The target is an SRA1/Sec31 domain-containing protein from Mucorales.

Target sequence: MSPSPTAPPKAPPPPSTDFRNATIENHWNDPPDAIFKKRERTAEENGNNNKHDRDSIAQAMRSILGQCESCFTSGPNKRIFQDTQGRINGMLEELEKNEIPDRVVQSLNEFSQALQDKDWTKSLDIHTRLMTTEYDKHGNWLIGLKRLVDLAQKASS

Starting minibinder sequence: RFRRLMERFRREMRRLLRNGRASAADFFDLADDFMTDFYEEMDLDDDPDDEREYEEEFDRFMNELFREALARFRRRSQ

All structures and binding outcomes described here are computed, not measured.

What happens when the binder takes the mutations D37A and Y39A together?

Prediction: Computed binding stays about level, and the starting sequence remains the working design. Binder Tyr39, on helix 2, lies against target Arg79, Ile80 and Asp83 and hydrogen-bonds to Asp83; alanine keeps only the Ile80 contact. Position 37 has no steady contact either way. Target Arg79 trades its salt bridge with binder Asp43 for one with Glu55, so rearrangement may cushion the missing ring.

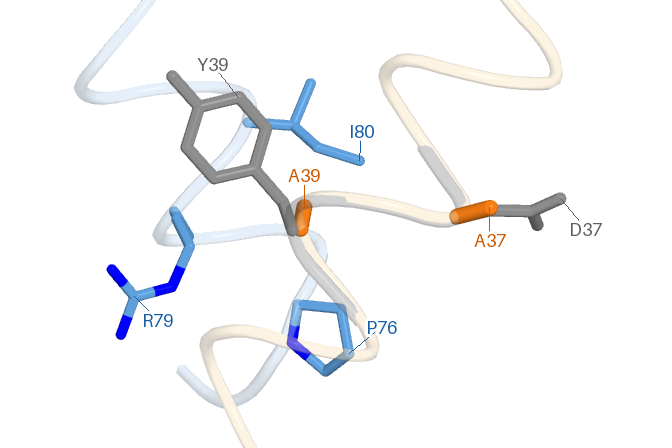
Y39A and D37A with target Pro76, Arg79 and Ile80; old side chains are gray, new ones orange and target residues blue. Each close-up shows one of several predicted models, with close polar atoms joined by dashes; some don't hold up in repeat predictions, and the text doesn't count them.

How does E40D, also on helix 2, affect the design?

Prediction: The variant is predicted to bind more weakly. Binder Glu40 rests against target Pro76, which the shorter aspartate only grazes. Nearby, binder Asp43 loses contact with target Gly75, although binder Arg74 gains a salt bridge to target Asp136.

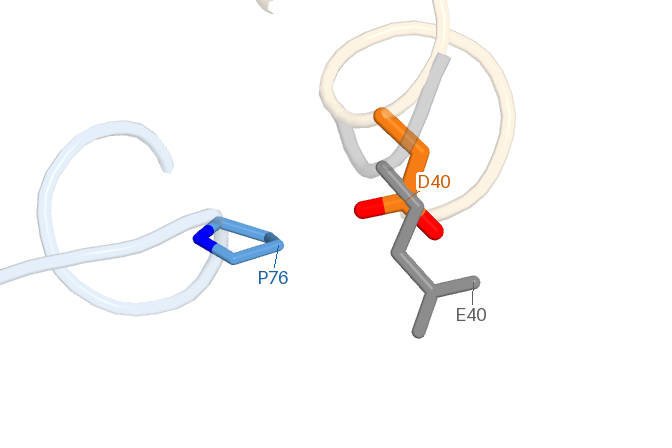
E40D beside target Pro76.

What comes of replacing two aspartates with aromatics, D32W and D59Y?

Prediction: Computed binding goes down. Binder Trp32 lies against target Ile143, Lys146 and Arg147 but gives up the aspartate's salt bridge to Lys146. On helix 3, binder Tyr59 exchanges a salt bridge to target Arg87 for packing there and hydrogen bonds to Asp83 and Arg147. The new contacts may not repay two lost charge pairs.

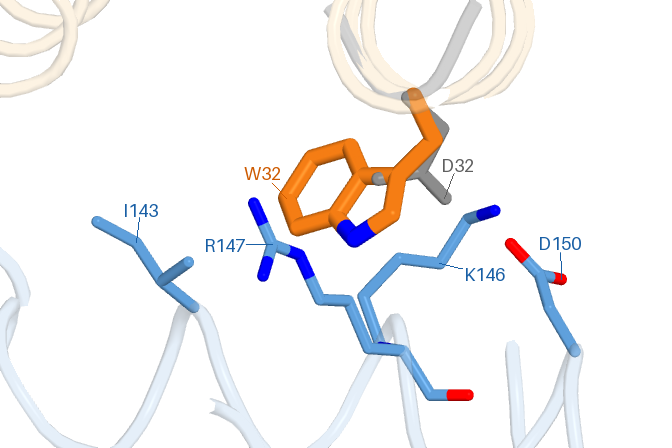
D32W with target Ile143, Lys146, Arg147 and Asp150.

How does the binder fare with D32R and F66L?

Prediction: This is a large predicted loss. In the working design, binder Asp32 pairs with target Lys146, and binder Phe66 sits against target Met131, Tyr135 and Ile143. The variant cannot be placed reliably on the target, so its contacts are unknown. Repulsion of the new arginine by target Lys146 and Arg147 is plausible, but neither mutation is tested alone.

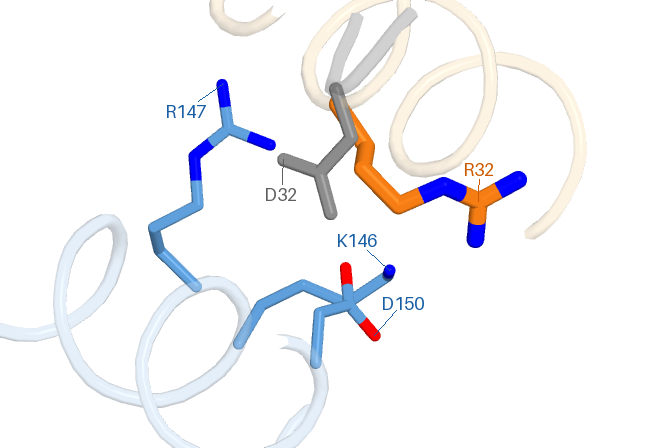
D32R, overlaid on the working design's pose, with target Lys146, Arg147 and Asp150.

What if F66L is paired with Y39H?

Prediction: The pair is disfavored by the calculation. Binder His39 still touches target Arg79, Ile80 and Asp83 but lacks tyrosine's hydrogen bond to Asp83. Binder Leu66 keeps target Tyr135 and Ile143 while losing Met131, and binder Phe28 loses target His127. Either mutation could be responsible.

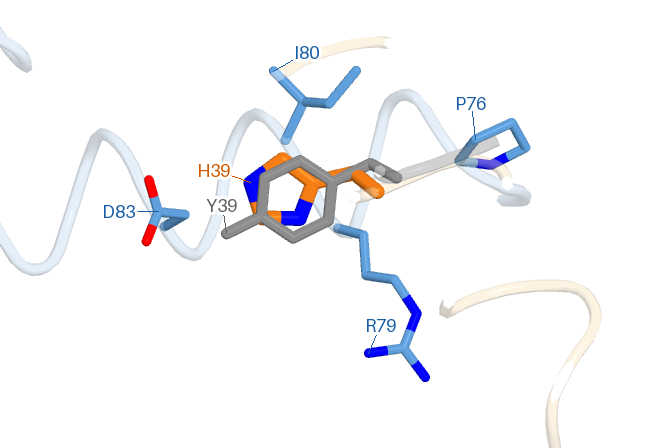
Y39H with target Pro76, Arg79, Ile80 and Asp83.

What does D32S do on its own?

Prediction: Computed binding goes up, and this variant becomes the working design. Binder Asp32 pairs with target Lys146 but also sits near the negatively charged Asp150. Serine surrenders the salt bridge, keeps the backbone hydrogen bond with target Arg147, and adds hydrogen bonds to Arg147 and Asp150. A small, neutral hydroxyl probably suits this patch of mixed charge by turning a repelling neighbor into a partner.

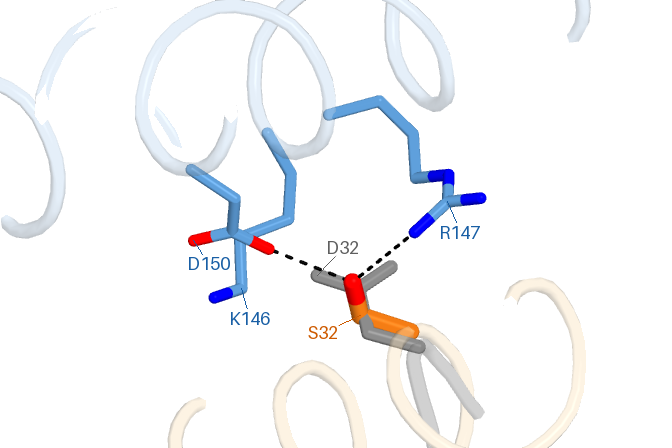
D32S with target Lys146, Arg147 and Asp150.

What is the effect of E51A and D59Y on helix 3?

Prediction: Together they are predicted to be deleterious. Two salt bridges disappear: binder Glu51 with target Arg79, and binder Asp59 with target Arg87. Ala51 makes no lasting contact. Tyr59 leans on Arg87 and hydrogen-bonds to target Asp83, but binder Tyr39 loses its own bond to Asp83. The missing charge pairs are a likely cost.

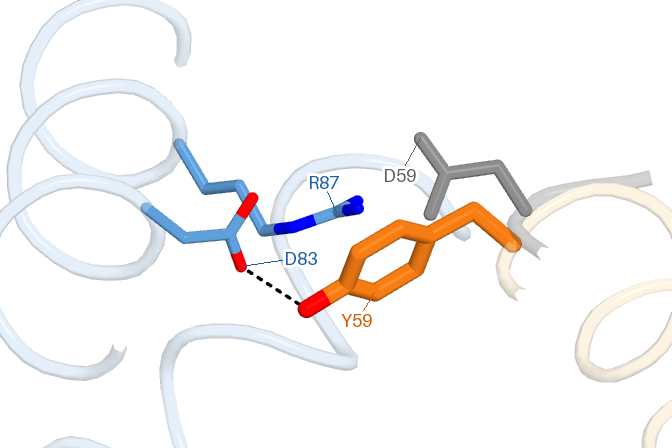
D59Y with target Asp83 and Arg87.

How does an amide compare with a hydroxyl in S32N?

Prediction: The amide brings a predicted loss, so serine stays. Binder Asn32 touches target Lys146 and Arg147 and hydrogen-bonds to Arg147, but lacks both the backbone hydrogen bond there and the bond to Asp150. Being neutral and polar seems insufficient; serine's size and geometry probably matter too.

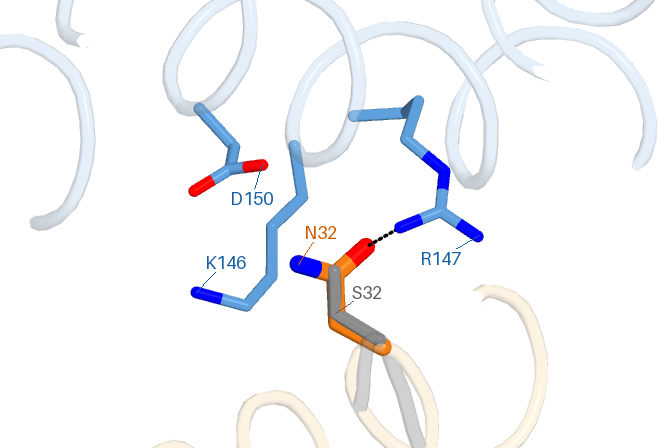
S32N with target Lys146, Arg147 and Asp150.

What follows from combining S32D with D43L?

Prediction: Weaker binding is predicted. Binder Asp32 regains its salt bridge to target Lys146, along with its proximity to the like-charged Asp150. Binder Leu43 lies against target Gly75, Pro76 and Arg79 but cannot form Asp43's salt bridge to Arg79. The result fits the earlier preference for serine, leaving the share of D43L uncertain.

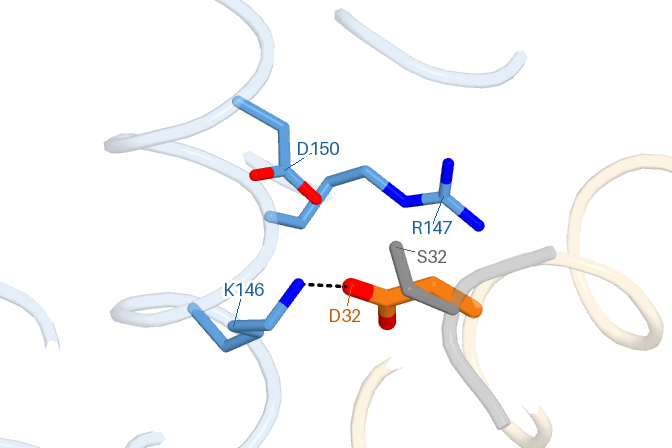
S32D with target Lys146, Arg147 and Asp150.

Does A25K on helix 2 change the outcome?

Prediction: The mutation is predicted to be neutral and is not kept. Binder Ala25 only brushes target Thr128, whereas lysine lies against Thr128 and Asp125 and forms a salt bridge with the latter. Ordering and desolvating a flexible lysine may cost as much as that pair returns.

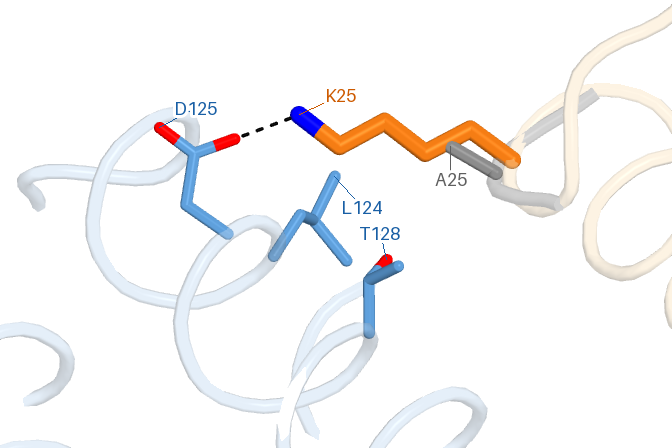
A25K with target Leu124, Asp125 and Thr128.

What happens with M62L and F66T, a turn apart on helix 3?

Prediction: The variant is predicted to bind more tightly, and both mutations join the working design. Binder Met62 has no steady target contact, but Leu62 reaches target Ile143. Binder Thr66 keeps target Tyr135 while giving up phenylalanine's contacts with Met131 and Ile143. Leucine appears to take over part of the ring's hydrophobic role, though neither mutation can be credited separately.

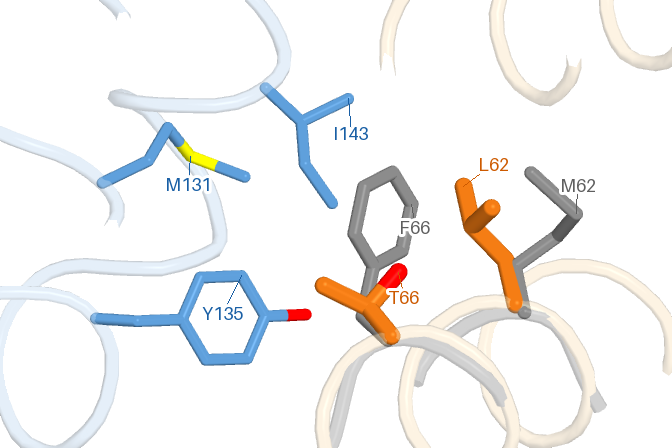
F66T and M62L with target Met131, Tyr135 and Ile143.

How does the design respond to A24N?

Prediction: Computed binding drops. Binder Ala24 lightly touches target Thr128 and Thr132, and asparagine makes a hydrogen bond to Thr132. However, binder Leu70 loses its packing against that threonine, and binder Met42 loses a backbone hydrogen bond with target Arg79. The new bond may come at the expense of the wider fit.

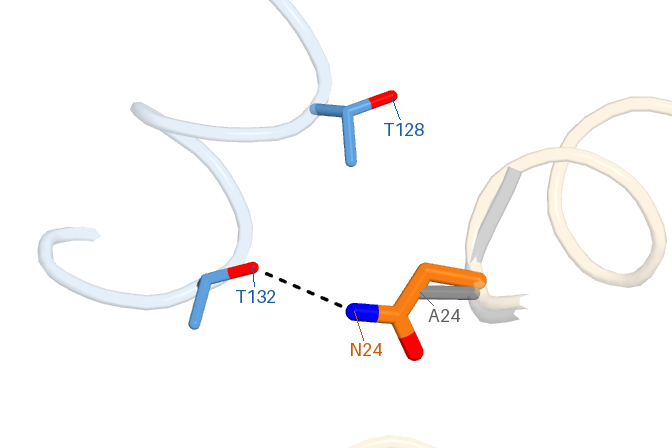
A24N with target Thr128 and Thr132.

What do T36D and M42L do together?

Prediction: They give a predicted gain and are carried forward. Binder Asp36 keeps threonine's contact with target Ile80 and turns its hydrogen bond to Arg147 into a salt bridge. Binder Leu42 only skims target Arg79, without methionine's backbone hydrogen bond, and binder Ser32 loses its contact with target Lys146 and one bond to Arg147. The new charge pair is a plausible contributor, but it is not isolated.

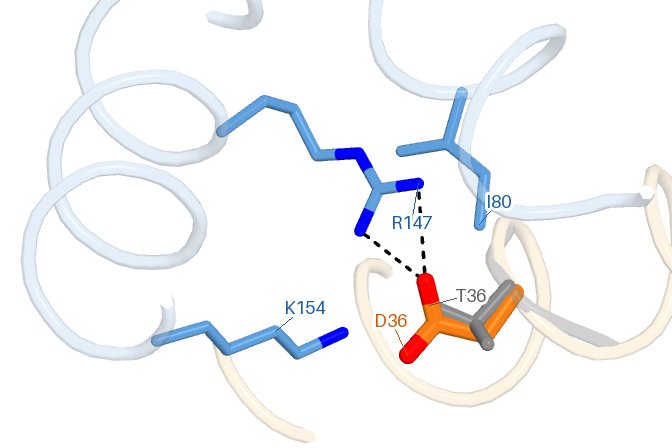
T36D with target Ile80, Arg147 and Lys154.

What is the result of E40A?

Prediction: Computed binding is essentially unchanged, and Glu40 stays in the binder. Alanine scarcely reaches target Pro76, against which glutamate packs. That contact therefore seems dispensable here, and its weakening does not by itself explain the predicted loss with E40D.

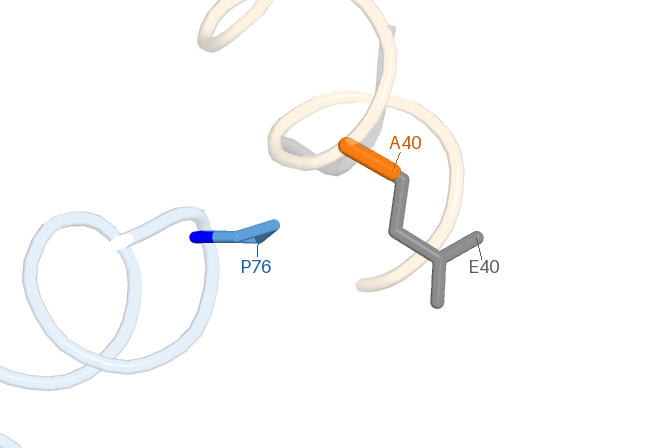
E40A beside target Pro76.

What if D59N and N63D move a negative charge along helix 3?

Prediction: The calculation favors neither arrangement, so the working design stands. Binder Asn59 holds target Arg87 by a hydrogen bond in place of a salt bridge, and binder Asp63 preserves asparagine's hydrogen bond to target Tyr135. Both partners stay engaged, which may explain the tolerance.

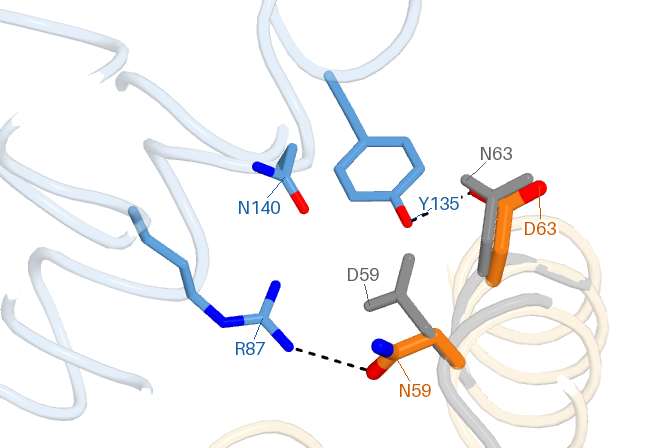
D59N and N63D with target Arg87, Tyr135 and Asn140.

How does the polar replacement M35Q fare?

Prediction: It is predicted to be neutral and is not adopted. Binder Met35 lies against target Ile143 and Arg147; glutamine retains only Arg147. Binder Ser32 swaps its backbone hydrogen bond with Arg147 for a hydrogen bond to target Lys146. Binder Leu62 also covers Ile143, perhaps making methionine's contact expendable.

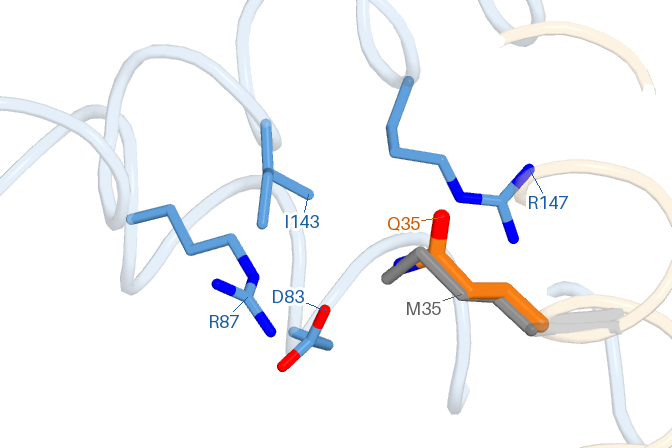
M35Q with target Asp83, Arg87, Ile143 and Arg147.

What about D46E in a binder loop, with A69V on helix 3?

Prediction: This variant is disfavored by the calculation. Neither position makes steady contact with the target before or after, so the contacts do not explain the result.

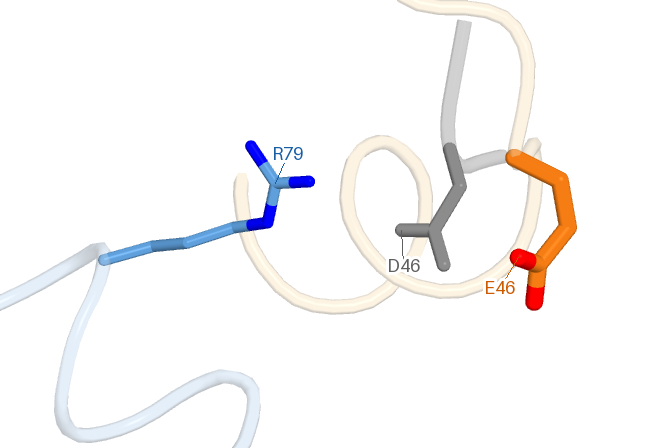
D46E with target Arg79.

What does A25K do in the present working design?

Prediction: Computed binding again holds steady, and alanine is retained. Binder Lys25 replaces a glancing contact with target Thr128 by packing there and a salt bridge to Asp125. In two backgrounds, then, this extra charge pair brings no clear predicted benefit.

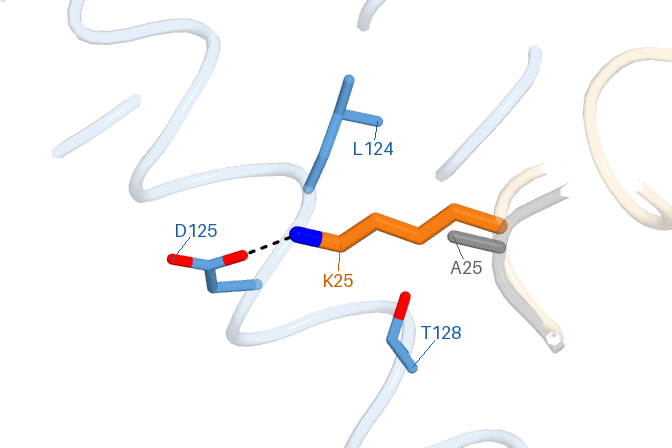
A25K with target Leu124, Asp125 and Thr128.

The best design overall carries D32S, T36D, M42L, M62L and F66T. It is predicted to bind far more tightly than the start, and its interface is modelled with confidence.

Final sequence: RFRRLMERFRREMRRLLRNGRASAADFFDLASDFMDDFYEELDLDDDPDDEREYEEEFDRFLNELTREALARFRRRSQ

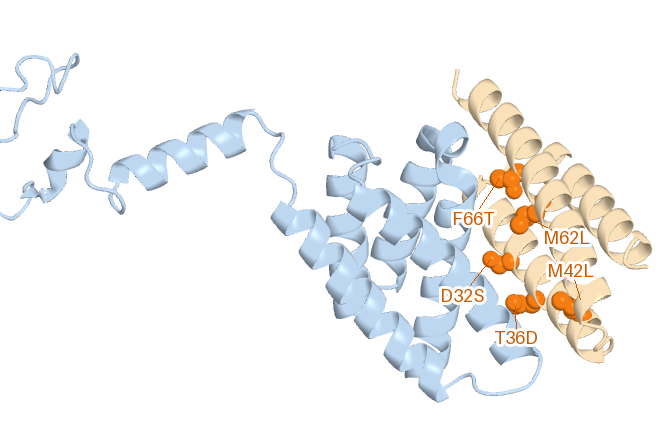
The final complex, with the target pale blue, the binder pale orange and side chains that differ from the start as orange spheres.

The predictions favor a binder that meets this target's basic residues with acids: binder Asp29 for target Lys146, Asp36 for Arg147, Asp43 and Glu51 for Arg79, and Asp59 for Arg87, where asparagine is tolerated alongside N63D. Binder position 32 differs, probably because target Asp150 is close. There serine is favored over both aspartate and asparagine.

The favored packing puts binder Phe28 against target His127, Thr128 and Met131, binder Met35 and Leu62 against target Ile143, and binder Thr66, Arg67 and Leu70 around target Tyr135. Position 66 needs no ring when threonine is paired with Leu62. Binder Tyr39 and Asn63 add hydrogen bonds to target Asp83 and Tyr135, though positions 35, 39, 40 and 63 each tolerate some change.

The predictions disfavor the combinations tried with tryptophan or arginine at binder position 32, tyrosine at 59 or leucine at 66, as well as A24N, E40D and the D46E and A69V pair. They favor side chains matched to all their neighbors, since an added hydrogen bond or salt bridge does not reliably raise computed binding.